Biochemist: The target is a glutaredoxin domain-containing protein from Spiruromorpha, possibly just one domain of it: MPSQLFLSILFMLQFHHIIGSNRYNVEWYLEKIIQNHQVVLFSKTHCSYSARLKYLIQKYNIRDKRVIELNLEPDMELMQDYLKRRNGGIRTVPQLYLNGKFIGNFDIIQRKERSGELARIFAQAGITPRKSLLALRKRKCSFN

The starting design is a 77-residue minibinder: MSAAERLRRILELQREFLARFKRLHDADSRAYDRLQRRKQRRGDRSGGPEETRRFFARAFAEQEALFERFLARVERV

Where do they meet?

Structural biologist: Every structure and binding outcome here is a computed prediction, not a measurement. Two binder helices lie against a mostly helical site. The first follows the target's hydrophobic Leu7, Phe11, Phe15, Ile18 and Ile19 toward Tyr24. The second covers target Tyr24, Trp28 and the polar residues around them.

Biochemist: Tell me plainly whether changing the binder's histidine 25 to asparagine and glutamine 63 to glutamate helps or harms binding.

Structural biologist: It harms predicted binding, so the starting design remains our baseline. His25, in the first helix, rests against target Ile19, Tyr24 and Trp28 and hydrogen-bonds to target Asn25. The smaller asparagine keeps only the bond. Glu63, in the second helix, preserves glutamine's packing and hydrogen bond with target Trp28, but binder Glu64 loses its salt bridge to target Lys32. Either loss could matter.

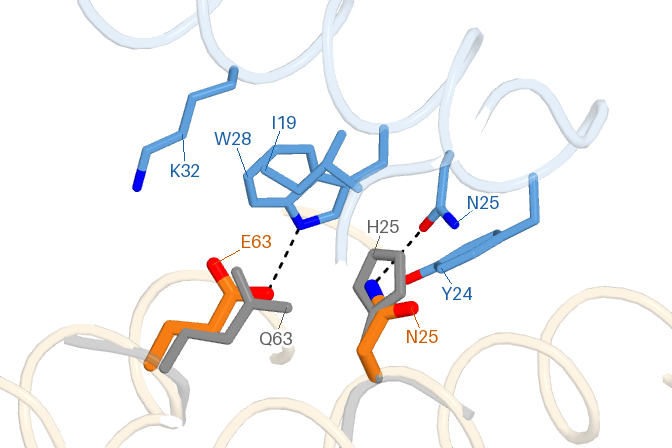
Histidine 25 to asparagine and glutamine 63 to glutamate, with old side chains gray, new ones orange, and target Ile19, Tyr24, Asn25, Trp28 and Lys32 blue. Dashes in these pictures mark polar contacts in a single prediction; the text counts only contacts that most of the models share.

Biochemist: Does aspartate 28 to histidine, with alanine 57 to arginine, make the binder stick better?

Structural biologist: No, predicted binding gets worse. Before and after, position 28 only grazes target Tyr24, and position 57 target Gln35. Binder Arg53 now sits near target Arg86, so repulsion between positive charges may contribute.

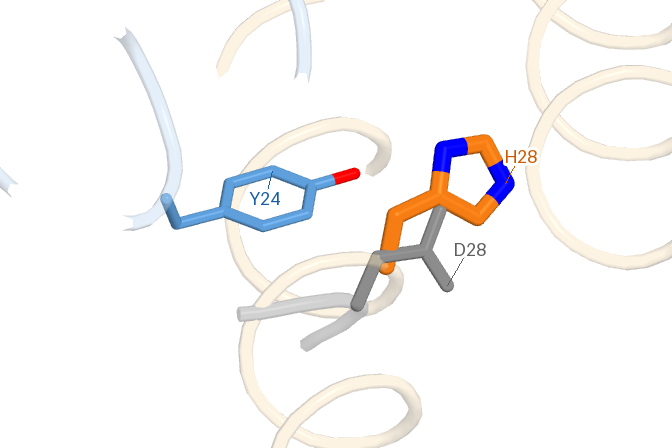
Aspartate 28 to histidine, beside target Tyr24.

Biochemist: Would aspartate 28 to histidine hurt if paired with glutamine 63 to glutamate?

Structural biologist: No, it is predicted to help, and both changes enter the baseline. The contacts don't explain why: His28 still only brushes target Tyr24, Glu63 holds target Trp28 as glutamine does, and binder Glu64 loses its bridge to target Lys32. The result does suggest that Asn25 and Arg57 are the binder's liabilities in the earlier pairs.

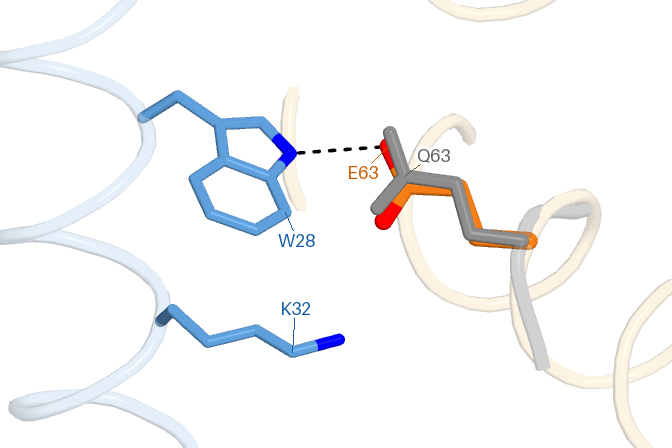
Glutamine 63 to glutamate, with target Trp28 and Lys32.

Biochemist: Is lysine 22 to arginine, with phenylalanine 60 to histidine, an upgrade or a downgrade?

Structural biologist: A large predicted downgrade. Arg22 keeps lysine's contact with target Ile18. Phe60, in the second helix, lies against target Trp28, Glu31, Lys32 and Gln35, whereas the smaller, more polar histidine retains only Trp28. The binder shifts, gaining contacts with target Ile18 and Tyr24 but losing hydrogen bonds to target Gln14 and Gln35, and its His25 leaves target Trp28.

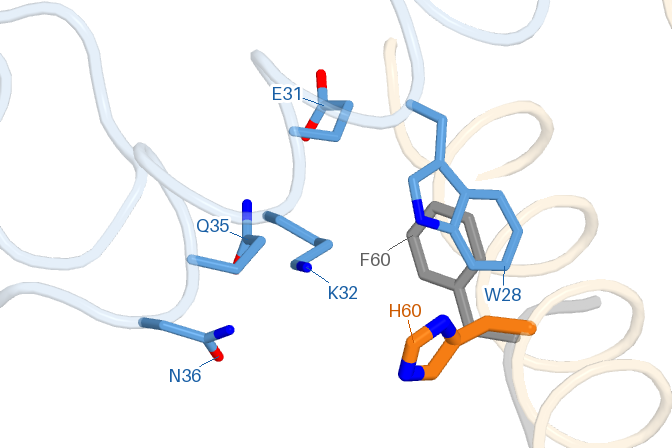
Phenylalanine 60 to histidine, among target Trp28, Glu31, Lys32 and Gln35.

Biochemist: Does lysine 22 to valine, with phenylalanine 60 to valine, help or harm?

Structural biologist: It harms predicted binding greatly, leaving no reliable placement of the binder from which to read new contacts. Valine is hydrophobic but short, so it probably cannot span the surface from target Trp28 to Gln35. It also favors helices less than lysine does, so position 22 may share the blame.

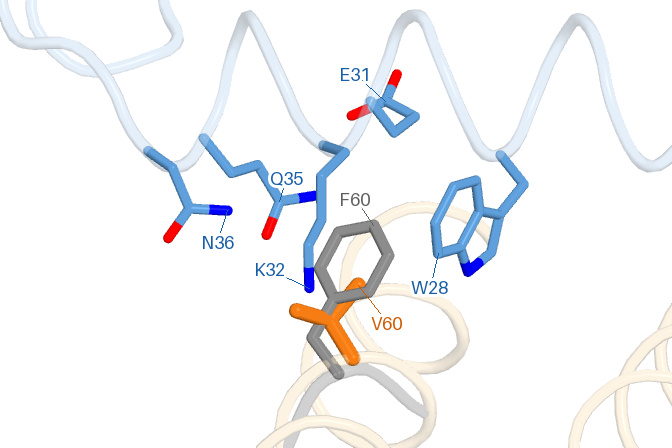
Phenylalanine 60 to valine, overlaid on the baseline pose near target Trp28, Glu31, Lys32 and Gln35.

Biochemist: Do glycine 48 to serine and glutamate 64 to aspartate improve binding?

Structural biologist: No, computed binding stays roughly where it is, and the baseline stands. Neither residue at loop position 48 makes lasting contact with the target. Glu64 skims target Asn36, and Asp64 skims target Lys32, so there seems little to gain or lose.

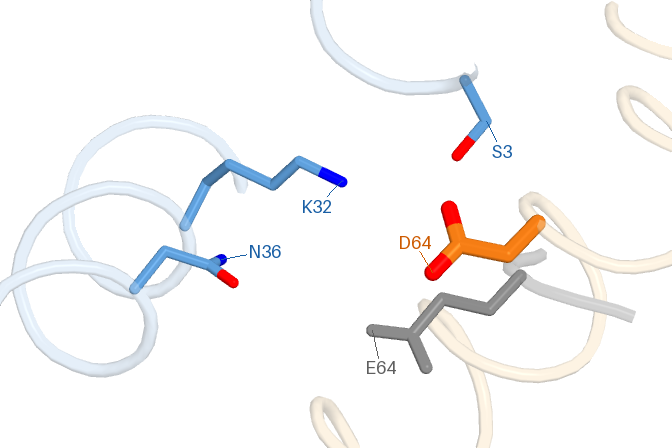
Glutamate 64 to aspartate, near target Lys32 and Asn36.

Biochemist: Would glutamine 14 to phenylalanine and proline 49 to glutamate hurt?

Structural biologist: No real effect is expected, and neither is kept. In the first helix, binder Gln14 touches target Phe11 and hydrogen-bonds to target Gln14. Phenylalanine gives up that bond and lies against target Leu10, Phe11 and Gln14. In the loop, Pro49 grazes target Arg86, and Glu49 grazes both it and Arg85. Binder Phe21 gains target Phe11, while binder Arg53 meets the like-charged Arg86. Gains and costs may cancel.

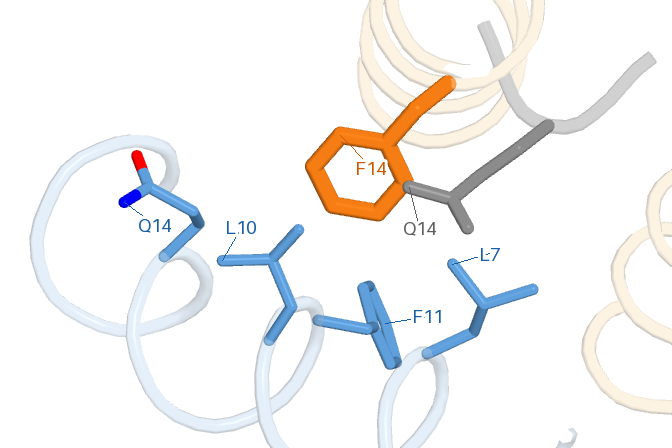
Glutamine 14 to phenylalanine, with target Leu7, Leu10, Phe11 and Gln14.

Biochemist: Serine 29 to aspartate with arginine 53 to isoleucine: upgrade or downgrade?

Structural biologist: A predicted upgrade, and both join the baseline. Asp29 lies against target Tyr24 as serine does. Ile53, in the second helix, keeps the backbone hydrogen bond to target Gln35 and adds packing against target Arg86, while binder Phe70 regains target Phe11. An uncharged side chain plausibly suits Arg86 better than another arginine, though neither change is seen alone.

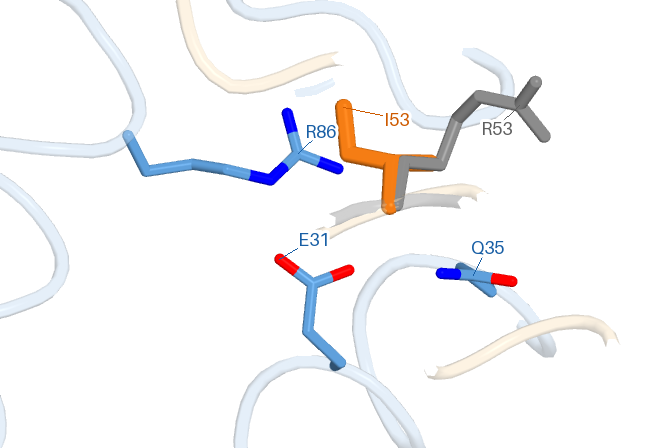
Arginine 53 to isoleucine, with target Glu31, Gln35 and Arg86.

Biochemist: Tell me whether tyrosine 32 to leucine and phenylalanine 70 to valine help or harm.

Structural biologist: They do severe harm in the prediction, and the binder finds no convincing position. In the baseline, Tyr32 leans on target Tyr24 and hydrogen-bonds to target Glu27, which leucine's side chain cannot do. Phe70 reaches target Phe11 from the second helix. Removing aromatic rings from two separate parts of the interface may loosen both.

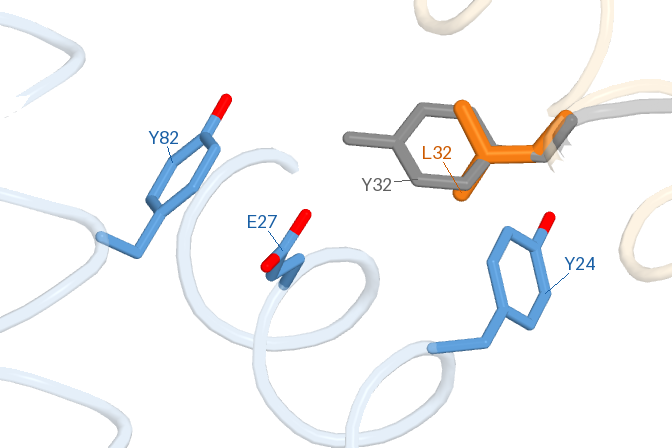
Tyrosine 32 to leucine, overlaid on the baseline pose near target Tyr24, Glu27 and Tyr82.

Biochemist: Does leucine 11 to methionine, with phenylalanine 56 to valine, make it stick better?

Structural biologist: No, modelled binding is far worse, with no dependable arrangement of the complex. Baseline Leu11, in the first helix, touches target Leu7. Phe56, in the second, nestles among target Tyr24, Glu27, Trp28 and Glu31. Valine probably leaves much of that space empty, although methionine could contribute to the loss.

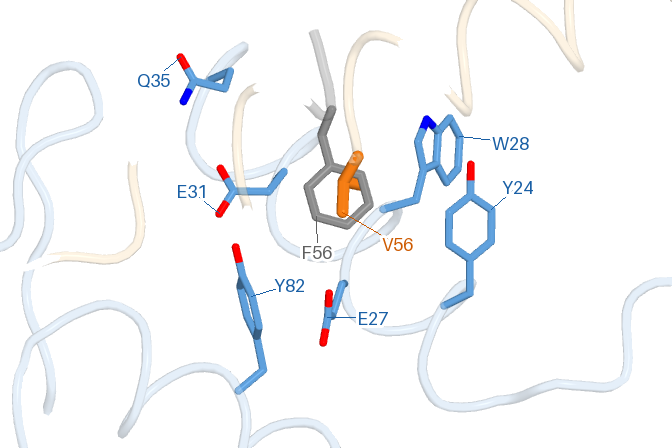
Phenylalanine 56 to valine, among target Tyr24, Glu27, Trp28 and Glu31.

Biochemist: Would leucine 11 to lysine and phenylalanine 56 to leucine hurt?

Structural biologist: Yes, they are predicted to hurt badly, and the binder's placement is again uncertain. Leucine is larger than valine but still lacks a flat ring to set against target Tyr24 and Trp28. Lysine would also bring charge beside the target's hydrophobic Leu7. Either could be responsible.

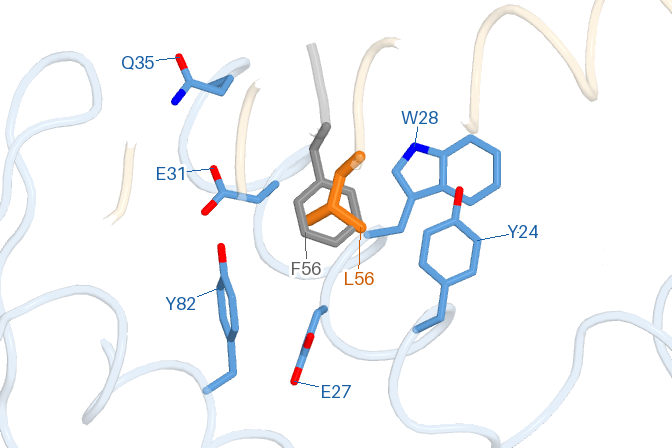
Phenylalanine 56 to leucine, with target Tyr24, Glu27, Trp28 and Glu31.

Biochemist: Is the design with leucine 11 to valine and histidine 25 to arginine an upgrade or a downgrade?

Structural biologist: A downgrade, as computed. The shorter Val11 no longer holds target Leu7. Arg25 keeps the hydrogen bond to target Asn25 and contact with Trp28, but gives up Ile19 and Tyr24. Binder Leu7, Phe21 and Lys22 lose contacts too. Both asparagine and arginine preserve the bond while shedding packing, which suggests that histidine's ring matters.

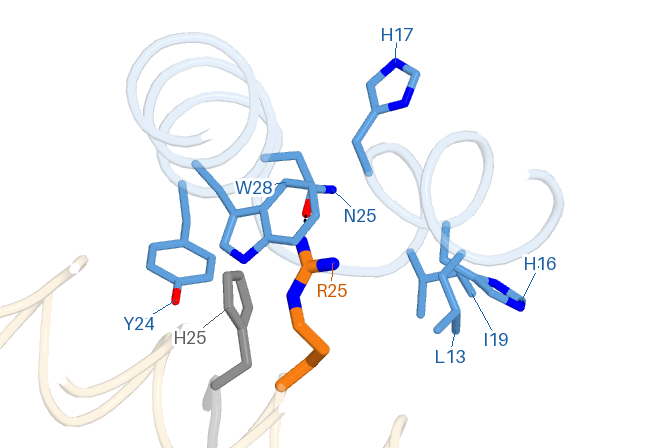
Histidine 25 to arginine, with target Ile19, Tyr24, Asn25 and Trp28.

Biochemist: Do proline 49 to aspartate and phenylalanine 56 to tryptophan help or harm?

Structural biologist: They harm predicted binding. Trp56 touches the same target residues as phenylalanine, but Asp49 loses the packing that proline makes with target Arg86 in this baseline. Binder Thr52 leaves target Tyr82, and binder Ile53 leaves target Gln35 and Arg86, although binder Gly47 gains a backbone hydrogen bond to target Arg85. Losing the rigid proline or fitting in a bulkier ring might rearrange this region.

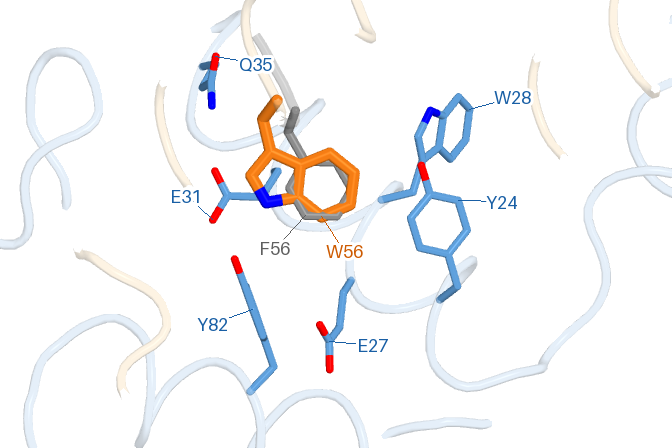
Phenylalanine 56 to tryptophan, with target Tyr24, Glu27, Trp28, Glu31 and Tyr82.

Biochemist: Does phenylalanine 17 to tyrosine, with isoleucine 53 to glutamate, strengthen binding?

Structural biologist: No, it is expected to weaken it. Glu53 keeps isoleucine's contacts and adds a salt bridge to target Arg86. In the first helix, Tyr17 keeps target Phe11 but loses Phe15. Binder Leu7 parts from target Leu7, while binder Gln14 gains target Leu10. The added hydroxyl may suit that hydrophobic patch poorly, and the salt bridge may not repay the cost of taking its charges out of water.

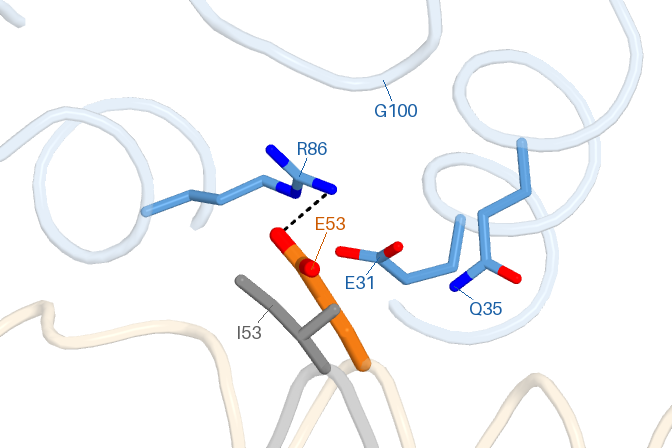
Isoleucine 53 to glutamate, with target Glu31, Gln35 and Arg86.

Biochemist: Would phenylalanine 60 to lysine and glutamate 63 to methionine hurt?

Structural biologist: Yes, the predicted loss is large, and no trustworthy pose emerges. Both original residues hold target Trp28. Lysine replaces a broad ring with a flexible, charged chain, and methionine is a poor substitute for glutamate as a hydrogen-bond acceptor, so both contacts probably suffer.

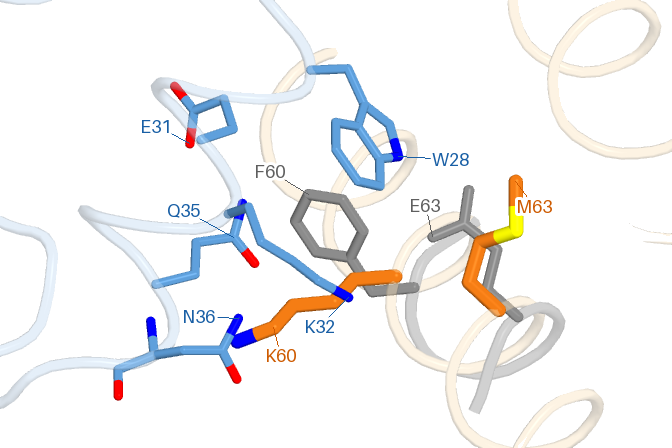
Phenylalanine 60 to lysine and glutamate 63 to methionine, overlaid on the baseline pose near target Trp28, Glu31, Lys32 and Gln35.

Biochemist: Is leucine 18 to arginine, with phenylalanine 56 to asparagine, a step up or down?

Structural biologist: A long step down in predicted binding, with the docking left unresolved. Baseline Leu18, in the first helix, sits among target Phe11, Gln14, Phe15 and Ile18, a largely nonpolar setting likely to resist arginine's charge. A small, polar asparagine at 56 would also forfeit the ring packing against target Tyr24 and Trp28.

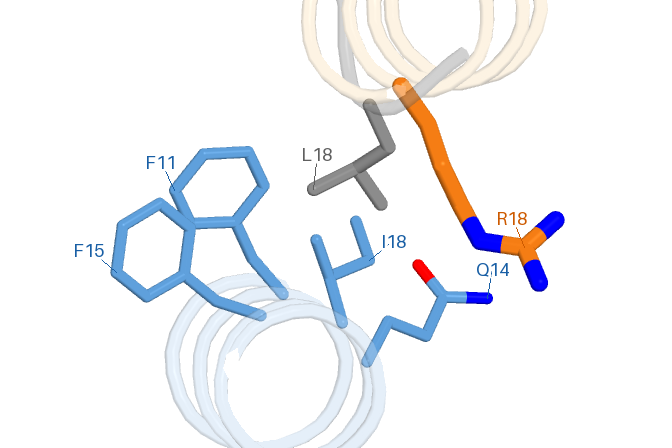
Leucine 18 to arginine, overlaid on the baseline pose near target Phe11, Gln14, Phe15 and Ile18.

Biochemist: Plainly, do phenylalanine 55 to tyrosine and phenylalanine 60 to alanine help or harm?

Structural biologist: They harm modelled binding greatly, and the binder has no clear placement. Phe55 touches target Tyr24, and tyrosine would keep its ring while adding a hydroxyl. Alanine removes the whole ring facing target Trp28 and Lys32. That seems the likelier cause, since every design replacing Phe60 fares far worse, though always with a second change.

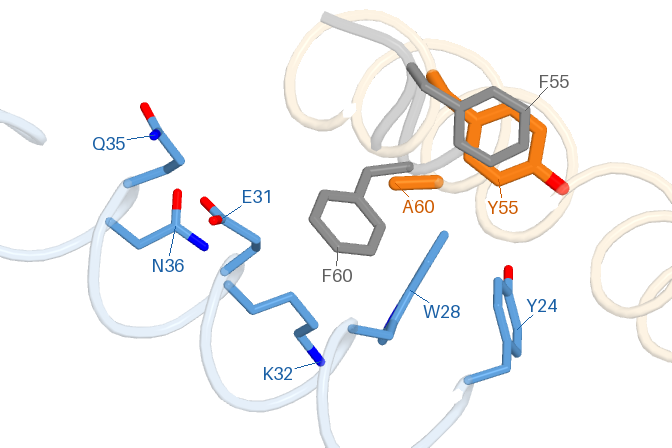
Phenylalanine 60 to alanine and phenylalanine 55 to tyrosine, with target Tyr24, Trp28, Glu31, Lys32 and Gln35.

Biochemist: Which design comes out best overall?

Structural biologist: The one carrying aspartate 28 to histidine, serine 29 to aspartate, arginine 53 to isoleucine and glutamine 63 to glutamate. Its interface is modelled with confidence, and its predicted binding is far better than the starting design's: MSAAERLRRILELQREFLARFKRLHDAHDRAYDRLQRRKQRRGDRSGGPEETIRFFARAFAEEEALFERFLARVERV

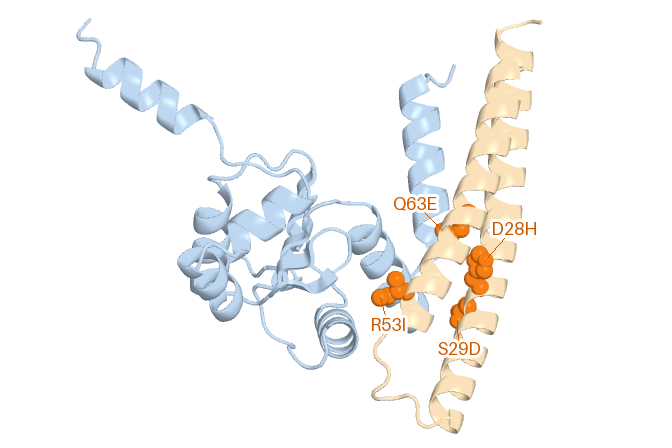
The whole final complex, with the target pale blue, the binder pale orange and side chains that differ from the start as orange spheres.

Biochemist: So what does this target want from a binder?

Structural biologist: The changes come in pairs, so single-residue preferences are inferences. The predictions favor phenylalanines at binder positions 56 and 60, covering target Trp28 and its neighbors. They also favor side chains that both pack and hydrogen-bond there: the binder's His25, Tyr32 and Glu63. Along the target's hydrophobic stretch from Leu7 to Ile19, they favor keeping the binder's nonpolar Leu11, Phe17, Leu18 and Phe70. At the edge, the best design sets Pro49 and Ile53 against target Arg86, with His28 and Asp29 near target Tyr24.

The predictions argue against shrinking the central rings, adding charge to the hydrophobic stretch, or placing positive charge beside target Arg86. A bigger ring or a new salt bridge brings no predicted gain when the same design gives up packing elsewhere.